Interviewer: Which residue stands out at this site?

Designer: A proline, set in a loop just after an aspartate and a lysine, with hydrophobic strand residues nearby. The target is a phage tail assembly protein from Enterobacteriaceae. Every structure and outcome here is a model's prediction, plausible but unverified by measurement.

Interviewer: The target sequence is: MNKENVVTLDKPVVRGEQIIDQVTLMKPTAGTLRGVSLAAVANAEVDALIKVLPRMTAPMLTEQELAALELPDLVALAGKVVGFLSPSSAQ

The starting nanobody is: EVQLVESGGGLVQPGGSLRLSCAASGGTISTAVIGWFRQAPGKEREFVAAIVVSRGRTAYADSVKGRFTISADNSKNTAYLQMNSLKPEDTAVYYCAKSERNRITDWGQGTLVTVSS

Structure prediction before any mutation:
Amino acid sequence: MNKENVVTLDKPVVRGEQIIDQVTLMKPTAGTLRGVSLAAVANAEVDALIKVLPRMTAPMLTEQELAALELPDLVALAGKVVGFLSPSSAQ
Amino acid sequence: EVQLVESGGGLVQPGGSLRLSCAASGGTISTAVIGWFRQAPGKEREFVAAIVVSRGRTAYADSVKGRFTISADNSKNTAYLQMNSLKPEDTAVYYCAKSERNRITDWGQGTLVTVSS
Repeated sequence: MNKENVVTLDKPVVRGEQIIDQVTLMKPTAGTLRGVSLAAVANAEVDALIKVLPRMTAPMLTEQELAALELPDLVALAGKVVGFLSPSSAQ
Repeated sequence: EVQLVESGGGLVQPGGSLRLSCAASGGTISTAVIGWFRQAPGKEREFVAAIVVSRGRTAYADSVKGRFTISADNSKNTAYLQMNSLKPEDTAVYYCAKSERNRITDWGQGTLVTVSS
């Protein structure tokens, strides 16, 4: 389990008889963002995040589940997404 | 293997309160998520509440929010469900469950709660 790309949800997401408290963010490619404004993602716009996060989370979070997140959890996920857009530090 | 034993169920009038306990043995709950689920006759088992024991963070089904409180006591290796303002629709067998890494690994045998006049 790579801790750098794992978000521990402050409030677990419950799906049937599954309780999800840890979500891994997968590194996106340009294809991951297809159909979603890159600028909107870079600015952490909520609608853009809800569209892109299902393509980047393991276990996959649905748009309905993402829309129901409390803001601290959404912000934690957004931080990871935006962090993937930053280039590596210069040498 | 972890054994989970629920207790505290019984008959209670509408508006009353009950406290359920989920005692664990054979392993610790300190690193787990403990959940309560319930199954009414003829219905699928449904989520009630969960607690991330290490952080004390909780989640509740909408139908019980504001009335039920889940908690955990690591020193007793036990989780609790305080049920207030009980309604007839809360009648069910209540199960506790231990979840790790997003998977339920253990279920209790269940305790019956009946809310009736």

Numbering runs sequentially along each chain, with no antibody scheme. How do they meet?

Designer: The binder's CDR2 faces the target's Asp10, Lys11 and Pro12, while CDR3 lies along its Glu17 to Gln22. Framework residues reach the target's Val14, Glu17 and Ile19. Each step applies swaps to the template, meaning the best design so far.

Interviewer: In the model, do G35D in CDR1 and R55N in CDR2 tighten or loosen the complex?

Designer: They loosen it greatly, leaving no reliable pose. Arg55 forms a salt bridge with the target's Asp10, which neutral asparagine cannot. Asp35 also puts charge where glycine grazes the target's hydrophobic Ile19. Either could be responsible.

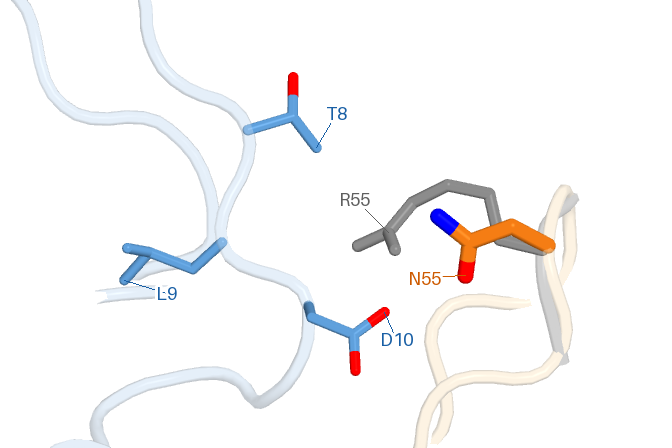
R55N, laid onto the earlier pose, near the target's Thr8, Leu9 and Asp10, with the old side chain gray, the new one orange and target residues blue. Throughout, dashed lines are the polar contacts of just the one model drawn; the discussion ignores those that don't recur across predictions.

Interviewer: How do R57S and T58S, both in CDR2, stack up against the template?

Designer: Ahead in predicted binding, so they become the template. Ser57 trades arginine's salt bridge with the target's Asp10 for a hydrogen bond to that residue's backbone. Position 58 goes from brushing the target's Lys11 to bonding it through the binder's backbone. Small side chains may let the loop settle closer, and the binder's Lys65 no longer sits near the like-charged Lys11.

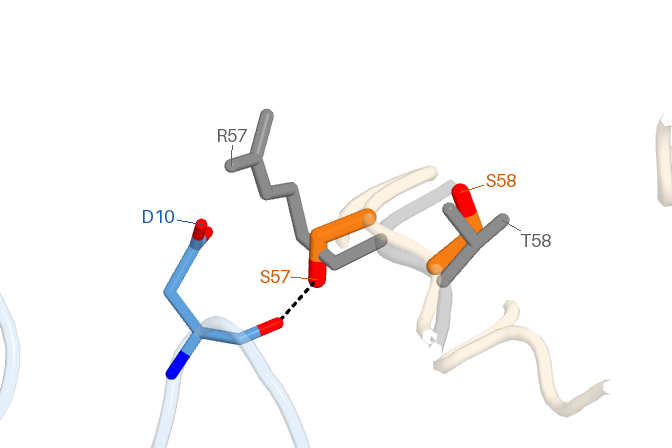
R57S and T58S beside the target's Asp10.

Interviewer: Do V52L and R55Y in CDR2 weaken or strengthen binding?

Designer: They weaken it sharply in the prediction, with no trustworthy placement. Val52 rests on the target's Pro12, and leucine changes that shape. Tyr55 cannot keep the salt bridge to the target's Asp10, which I suspect matters, though the swaps come together.

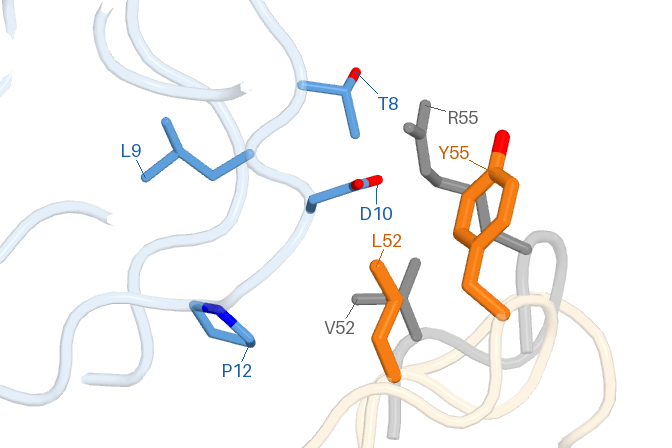
V52L and R55Y near the target's Thr8, Asp10 and Pro12.

Interviewer: Sort S57Y in CDR2 with S99K in CDR3: stronger binder, weaker binder or no change?

Designer: A much weaker predicted binder, without a settled pose. Ser57 bonds to the backbone of the target's Asp10, and Ser99 lies against its Ile19. Tyrosine may crowd the first spot, and lysine brings a long, charged chain to the second.

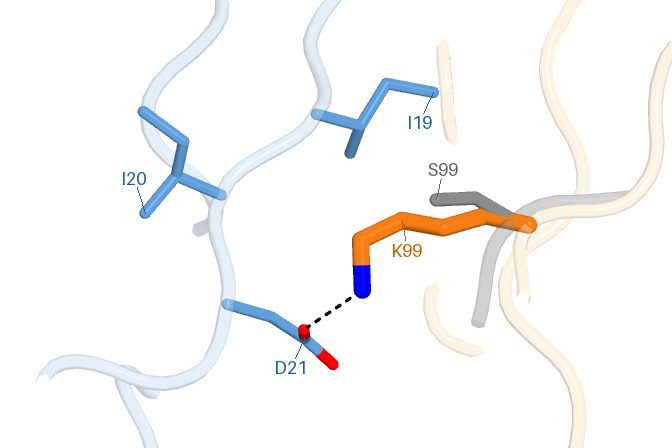
S99K near the target's Ile19, Ile20 and Asp21.

Interviewer: Would it bind better or worse after N102D and I104S in CDR3?

Designer: Far worse, the model suggests, and it cannot place the binder with confidence. Asn102's side chain hydrogen-bonds to the backbone of the target's Asp21 and Gln22. Aspartate lacks the amide donor and could repel Asp21. Ile104 only skims the target's Glu17, but its share is unknown.

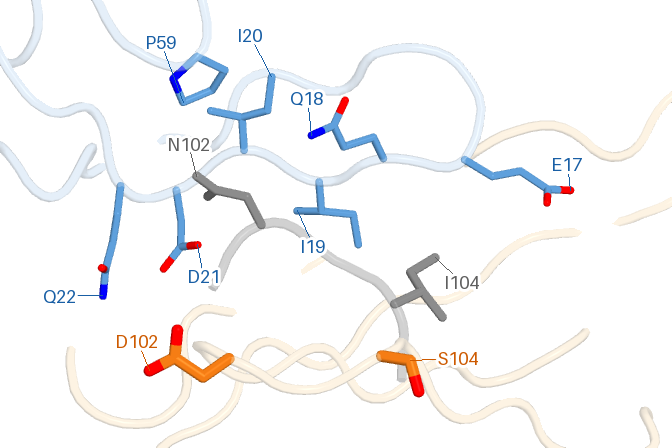
N102D and I104S, laid onto the earlier pose, along the target's Glu17 to Gln22.

Interviewer: Good or bad for binding: A50Y and A59E in CDR2?

Designer: Very good, as predicted, and both carry forward. Ala50 hardly reaches the target's Ile19, whereas Tyr50 covers its Pro12, Val14 and Ile19 and hydrogen-bonds to Pro12's backbone. Glu59 replaces a glancing contact on Pro12 with a salt bridge to the target's Lys11. A ring on a hydrophobic patch and an acid facing a base both make sense, so neither gets sole credit.

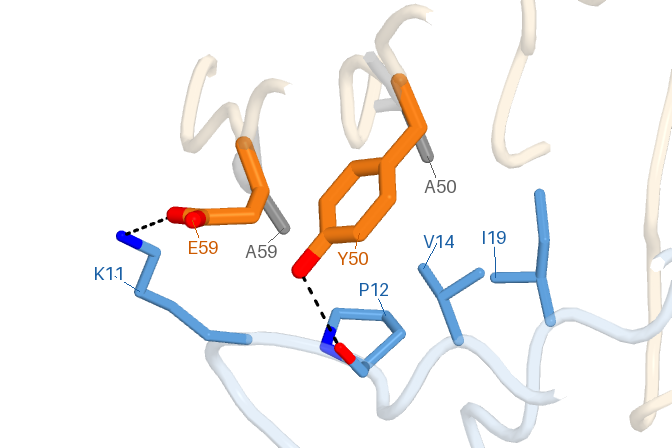
A50Y and A59E with the target's Lys11, Pro12, Val14 and Ile19.

Interviewer: Is the modelled complex tighter or looser with S99A and N102F in CDR3?

Designer: Looser. Ala99 still touches the target's Ile19. Phe102 finds packing on the target's Val6, Val23 and Pro59 but gives up asparagine's side-chain hydrogen bonds, and the binder's Ser57 and Ser58 lose their bonds too. The new packing apparently falls short of repaying that.

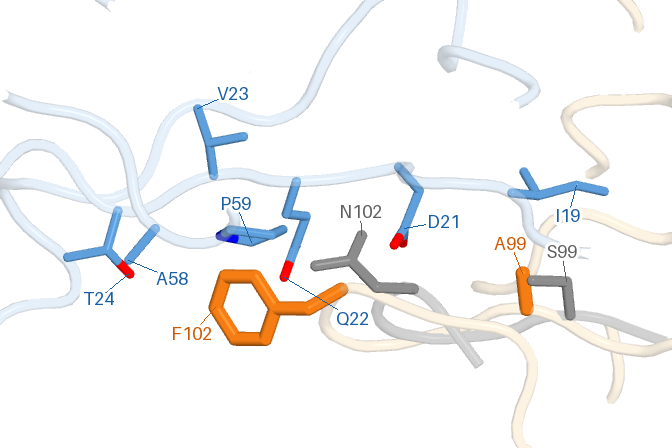
N102F and S99A near the target's Ile19, Gln22, Val23 and Pro59.

Interviewer: Where do Y50N and R55N, with R101Y in CDR3, stand against the template?

Designer: Far behind in predicted binding. Asn50 scarcely meets the hydrophobic patch that tyrosine covers, and Asn55 loses the salt bridge to the target's Asp10 and the nearby backbone bonds. Tyr101 leans more firmly than arginine on the target's Gln22, seemingly little compensation.

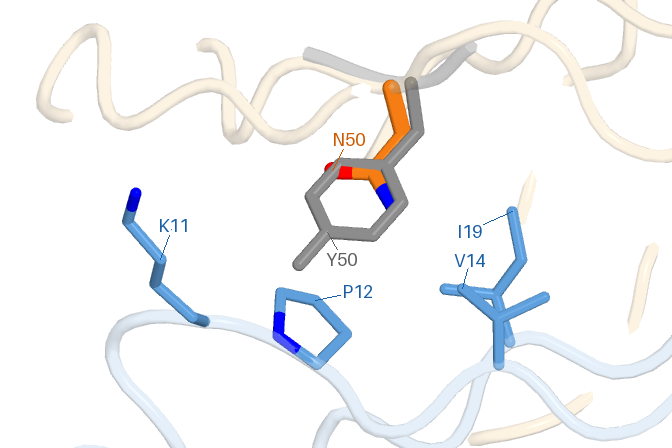
Y50N facing the target's Pro12, Val14 and Ile19.

Interviewer: Do Y50S and S57K strengthen or weaken binding?

Designer: They are expected to weaken it. Lys57 gains salt bridges to the target's Asp10 and Glu70, but serine's hydrogen bond goes, as does Ser58's. Ser50 keeps only a faint touch on the target's Ile19. Added charge pairs don't appear to offset the uncovered patch.

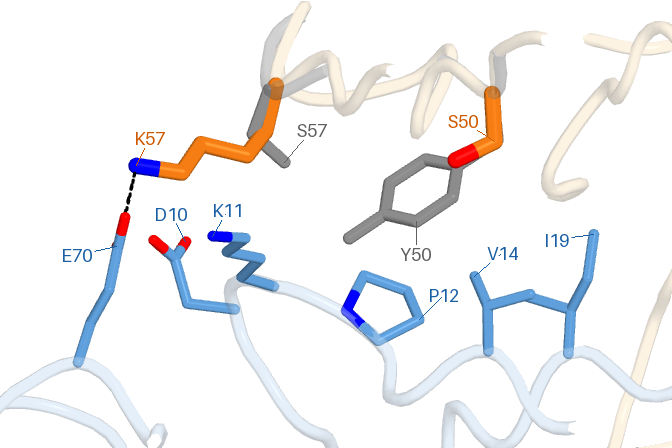
Y50S and S57K near the target's Asp10, Pro12, Ile19 and Glu70.

Interviewer: Which bin takes Y50F with N102W: stronger, weaker or unchanged?

Designer: Much weaker by prediction, with no dependable pose. Phenylalanine keeps the ring but lacks the hydroxyl for bonding to the target's Pro12. Tryptophan puts great bulk where Asn102 fits against the target's strand. The hydroxyl's own value can't be read from this pair.

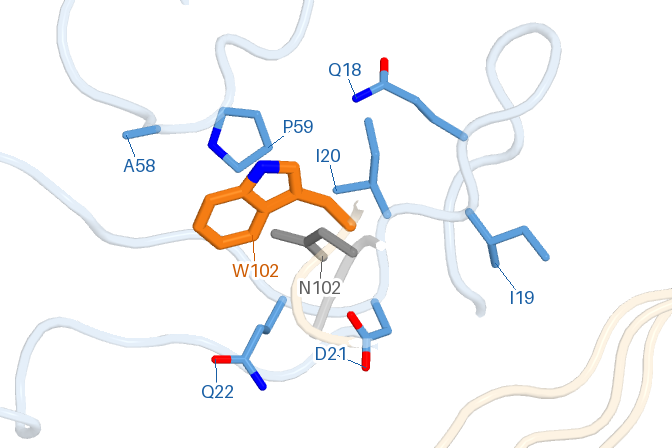
N102W beside the target's Gln18 to Gln22 and Pro59.

Interviewer: Should binding be better or worse after Y50A and V52I?

Designer: Worse, according to the model. Ile52 sits on the target's Pro12 just as valine does. Ala50 touches the target's Ile19 but loses Pro12 and Val14, so the missing ring is the likelier cause.

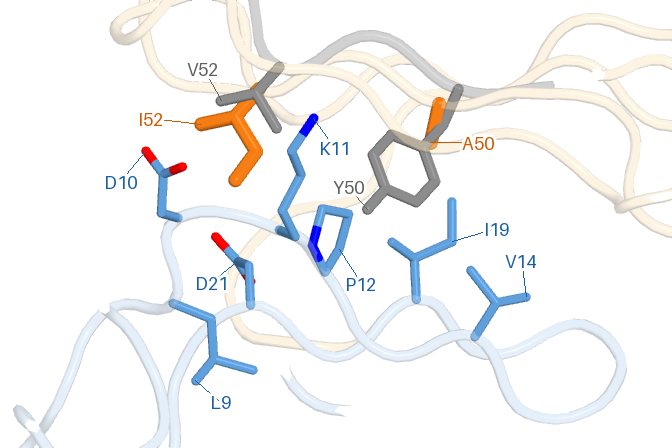
Y50A and V52I near the target's Pro12, Val14 and Ile19.

Interviewer: And Y50A with R101N, good or bad?

Designer: Bad for predicted binding. Position 101 barely meets the target's Gln22 with either side chain, while Ala50 again retains only the target's Ile19. Similar losses with different companion swaps point toward position 50.

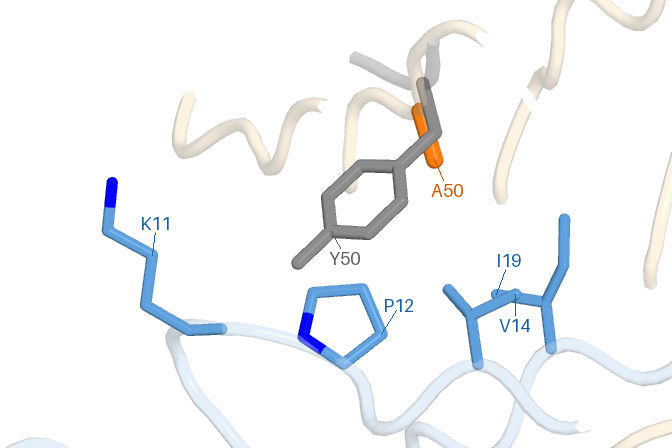
Y50A opposite the target's Pro12, Val14 and Ile19.

Interviewer: Do S58E, R101Y and I104S tighten or loosen the modelled complex?

Designer: They loosen it considerably. Glu58 keeps the backbone bond to the target's Lys11, Tyr101 rests on its Gln22, and Ser104 drops a faint contact with its Glu17. Those changes hardly explain so large a fall. The binder's Asn102 does lose hold of the target's Gln18 and Ile20, so CDR3 may shift.

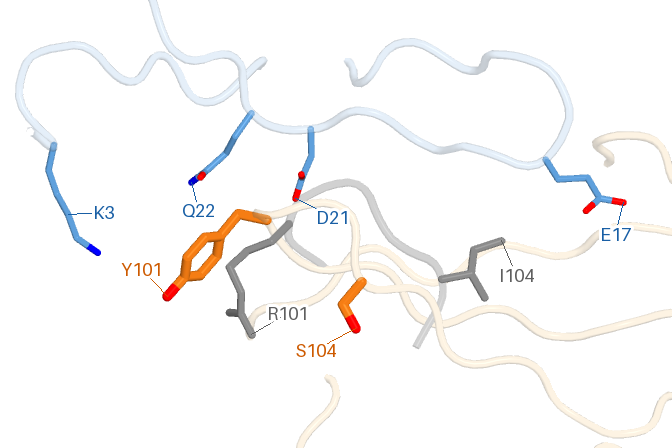
R101Y and I104S near the target's Glu17, Asp21 and Gln22.

Interviewer: How does the variant with Y50E, S58R and N102Y compare with the template?

Designer: It is predicted to trail badly, and no convincing pose emerges. Glu50 brings charge to the hydrophobic patch, Arg58 could repel the target's Lys11, and Tyr102 removes the bonding amide. Any of these might contribute.

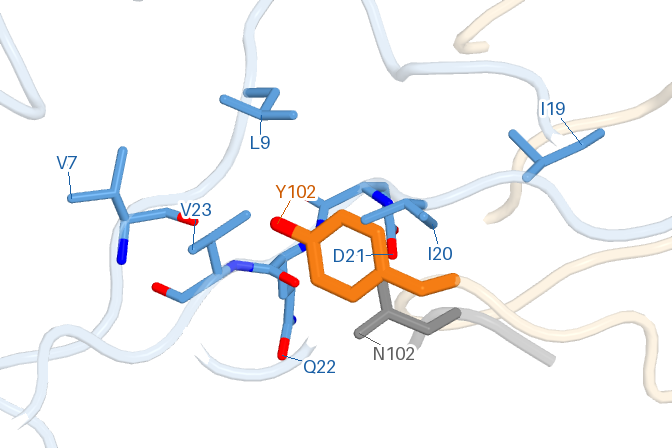
N102Y, laid onto the earlier pose, near the target's Ile19 to Val23.

Interviewer: Do S99L and N102S weaken or strengthen binding?

Designer: They weaken computed binding severely, leaving the pose uncertain. Leucine might suit the target's Ile19 chemically yet need more room than Ser99. Ser102 is polar but perhaps too short to reproduce asparagine's bonds to the target's Asp21 and Gln22.

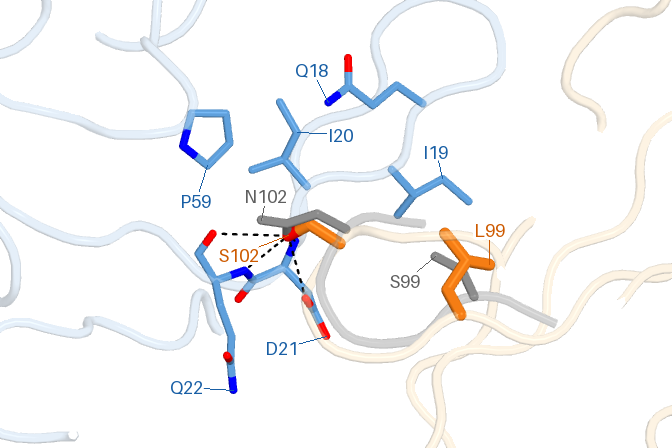
N102S and S99L along the target's Gln18 to Gln22.

Interviewer: Stronger, weaker or no change for Y50R, E59D and N102T?

Designer: Far weaker in the model, which finds no secure pose. Arg50 sets a charge against the hydrophobic patch, Asp59 shortens the acid that reaches the target's Lys11, and Thr102 lacks the amide. With three contacts altered at once, I can't divide the blame.

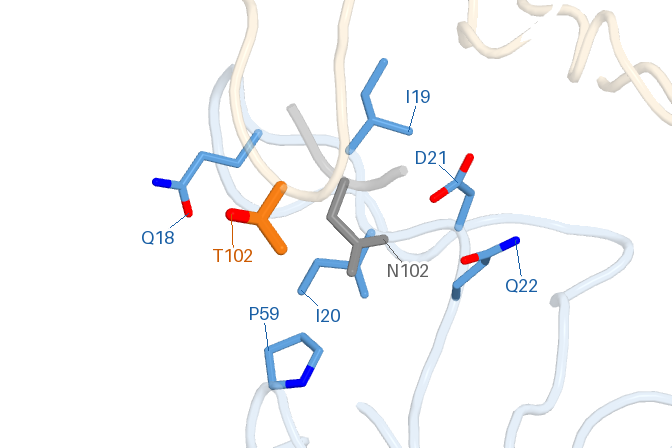
N102T near the target's Gln18 to Gln22 and Pro59.

Interviewer: Would V52I with N102Y bind better or worse?

Designer: Much worse, by prediction. Ile52 stays on the target's Pro12. Tyr102 keeps its backbone bonds to the target's Gln18 and Asp21 and reaches its Pro59, but asparagine's side-chain bonds vanish. The binder's Tyr50, Ser57 and Ser58 also lose hydrogen bonds, suggesting the disturbance spreads to CDR2.

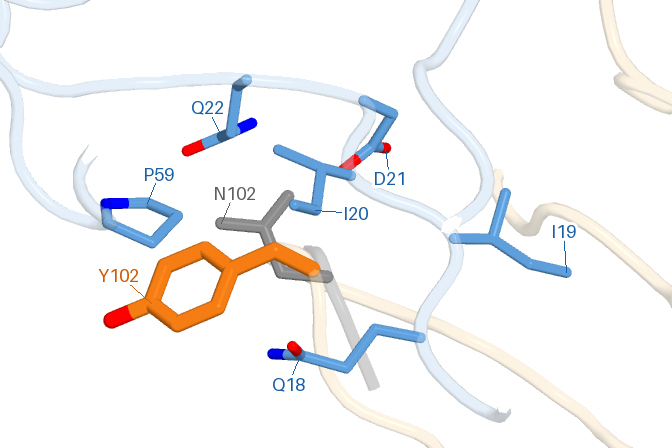
N102Y beside the target's Gln18, Ile20, Asp21 and Pro59.

Interviewer: Are I34M and G35A in CDR1, plus V52F, good or bad for binding?

Designer: Good, the model says, and all three enter the template. Phe52 keeps valine's contact with the target's Pro12 and extends to its Thr8 and Asp21. Ala35 newly grazes the target's Ile19, while position 34 makes no lasting contact either way. The wider ring is the natural explanation, though it isn't isolated.

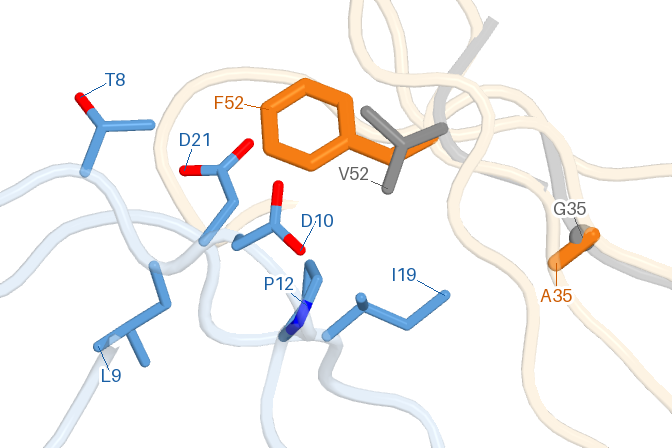
V52F and G35A near the target's Thr8, Pro12, Ile19 and Asp21.

Interviewer: In the model, do Y50L and S58Q tighten or loosen the complex?

Designer: Neither. It is about level, and the template stays. Leu50 keeps only the target's Pro12, Gln58 preserves the backbone bond to its Lys11, and the binder's Glu59 loses its salt bridge. The binder's Phe37 now meets the target's Ile19, which may compensate. So tyrosine seems replaceable by another sizeable hydrophobe, at least with Phe52 present.

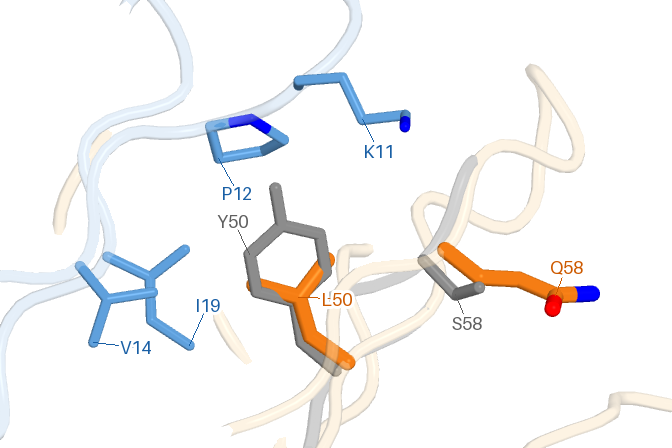
Y50L and S58Q near the target's Lys11, Pro12, Val14 and Ile19.

Interviewer: Which design is best overall?

Designer: The one carrying I34M, G35A, A50Y, V52F, R57S, T58S and A59E. It has a confidently modelled interface and is predicted to bind far better than the start.

Its sequence is: EVQLVESGGGLVQPGGSLRLSCAASGGTISTAVMAWFRQAPGKEREFVAYIFVSRGSSEYADSVKGRFTISADNSKNTAYLQMNSLKPEDTAVYYCAKSERNRITDWGQGTLVTVSS

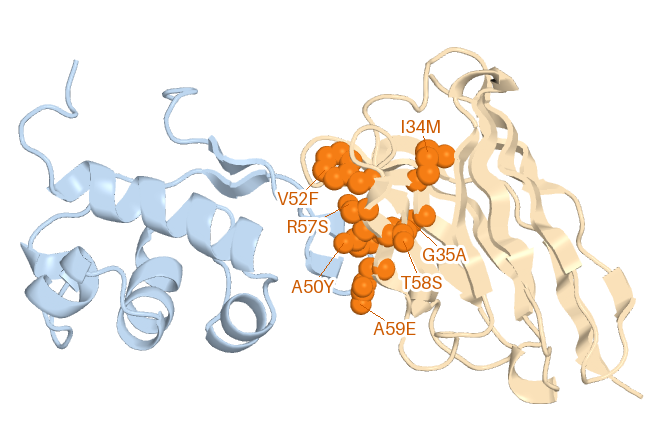
The whole final complex, target pale blue and binder pale orange, with side chains that differ from the start as orange spheres.

Interviewer: What does this target want from a binder?

Designer: The predictions favor hydrophobic cover over the target's Pro12, Val14 and Ile19, with tyrosine or perhaps leucine at binder position 50 and phenylalanine alongside at 52. Around that, they favor complementary charges: the binder's Arg55 opposite Asp10, Glu59 opposite Lys11 and framework Arg45 opposite Glu17. Serine at 57 suits the target loop's backbone, while 58 bonds through its own backbone and seems to tolerate glutamine.

In CDR3, they favor a small residue at 99 and asparagine at 102, whose amide bonds to the backbone of the target's Asp21 and Gln22. Every variant replacing Asn102 or Arg55 is predicted to bind worse, though always alongside other swaps. The model suggests keeping both, and avoiding small or charged side chains at 50 and bulky ones at 57 and 99.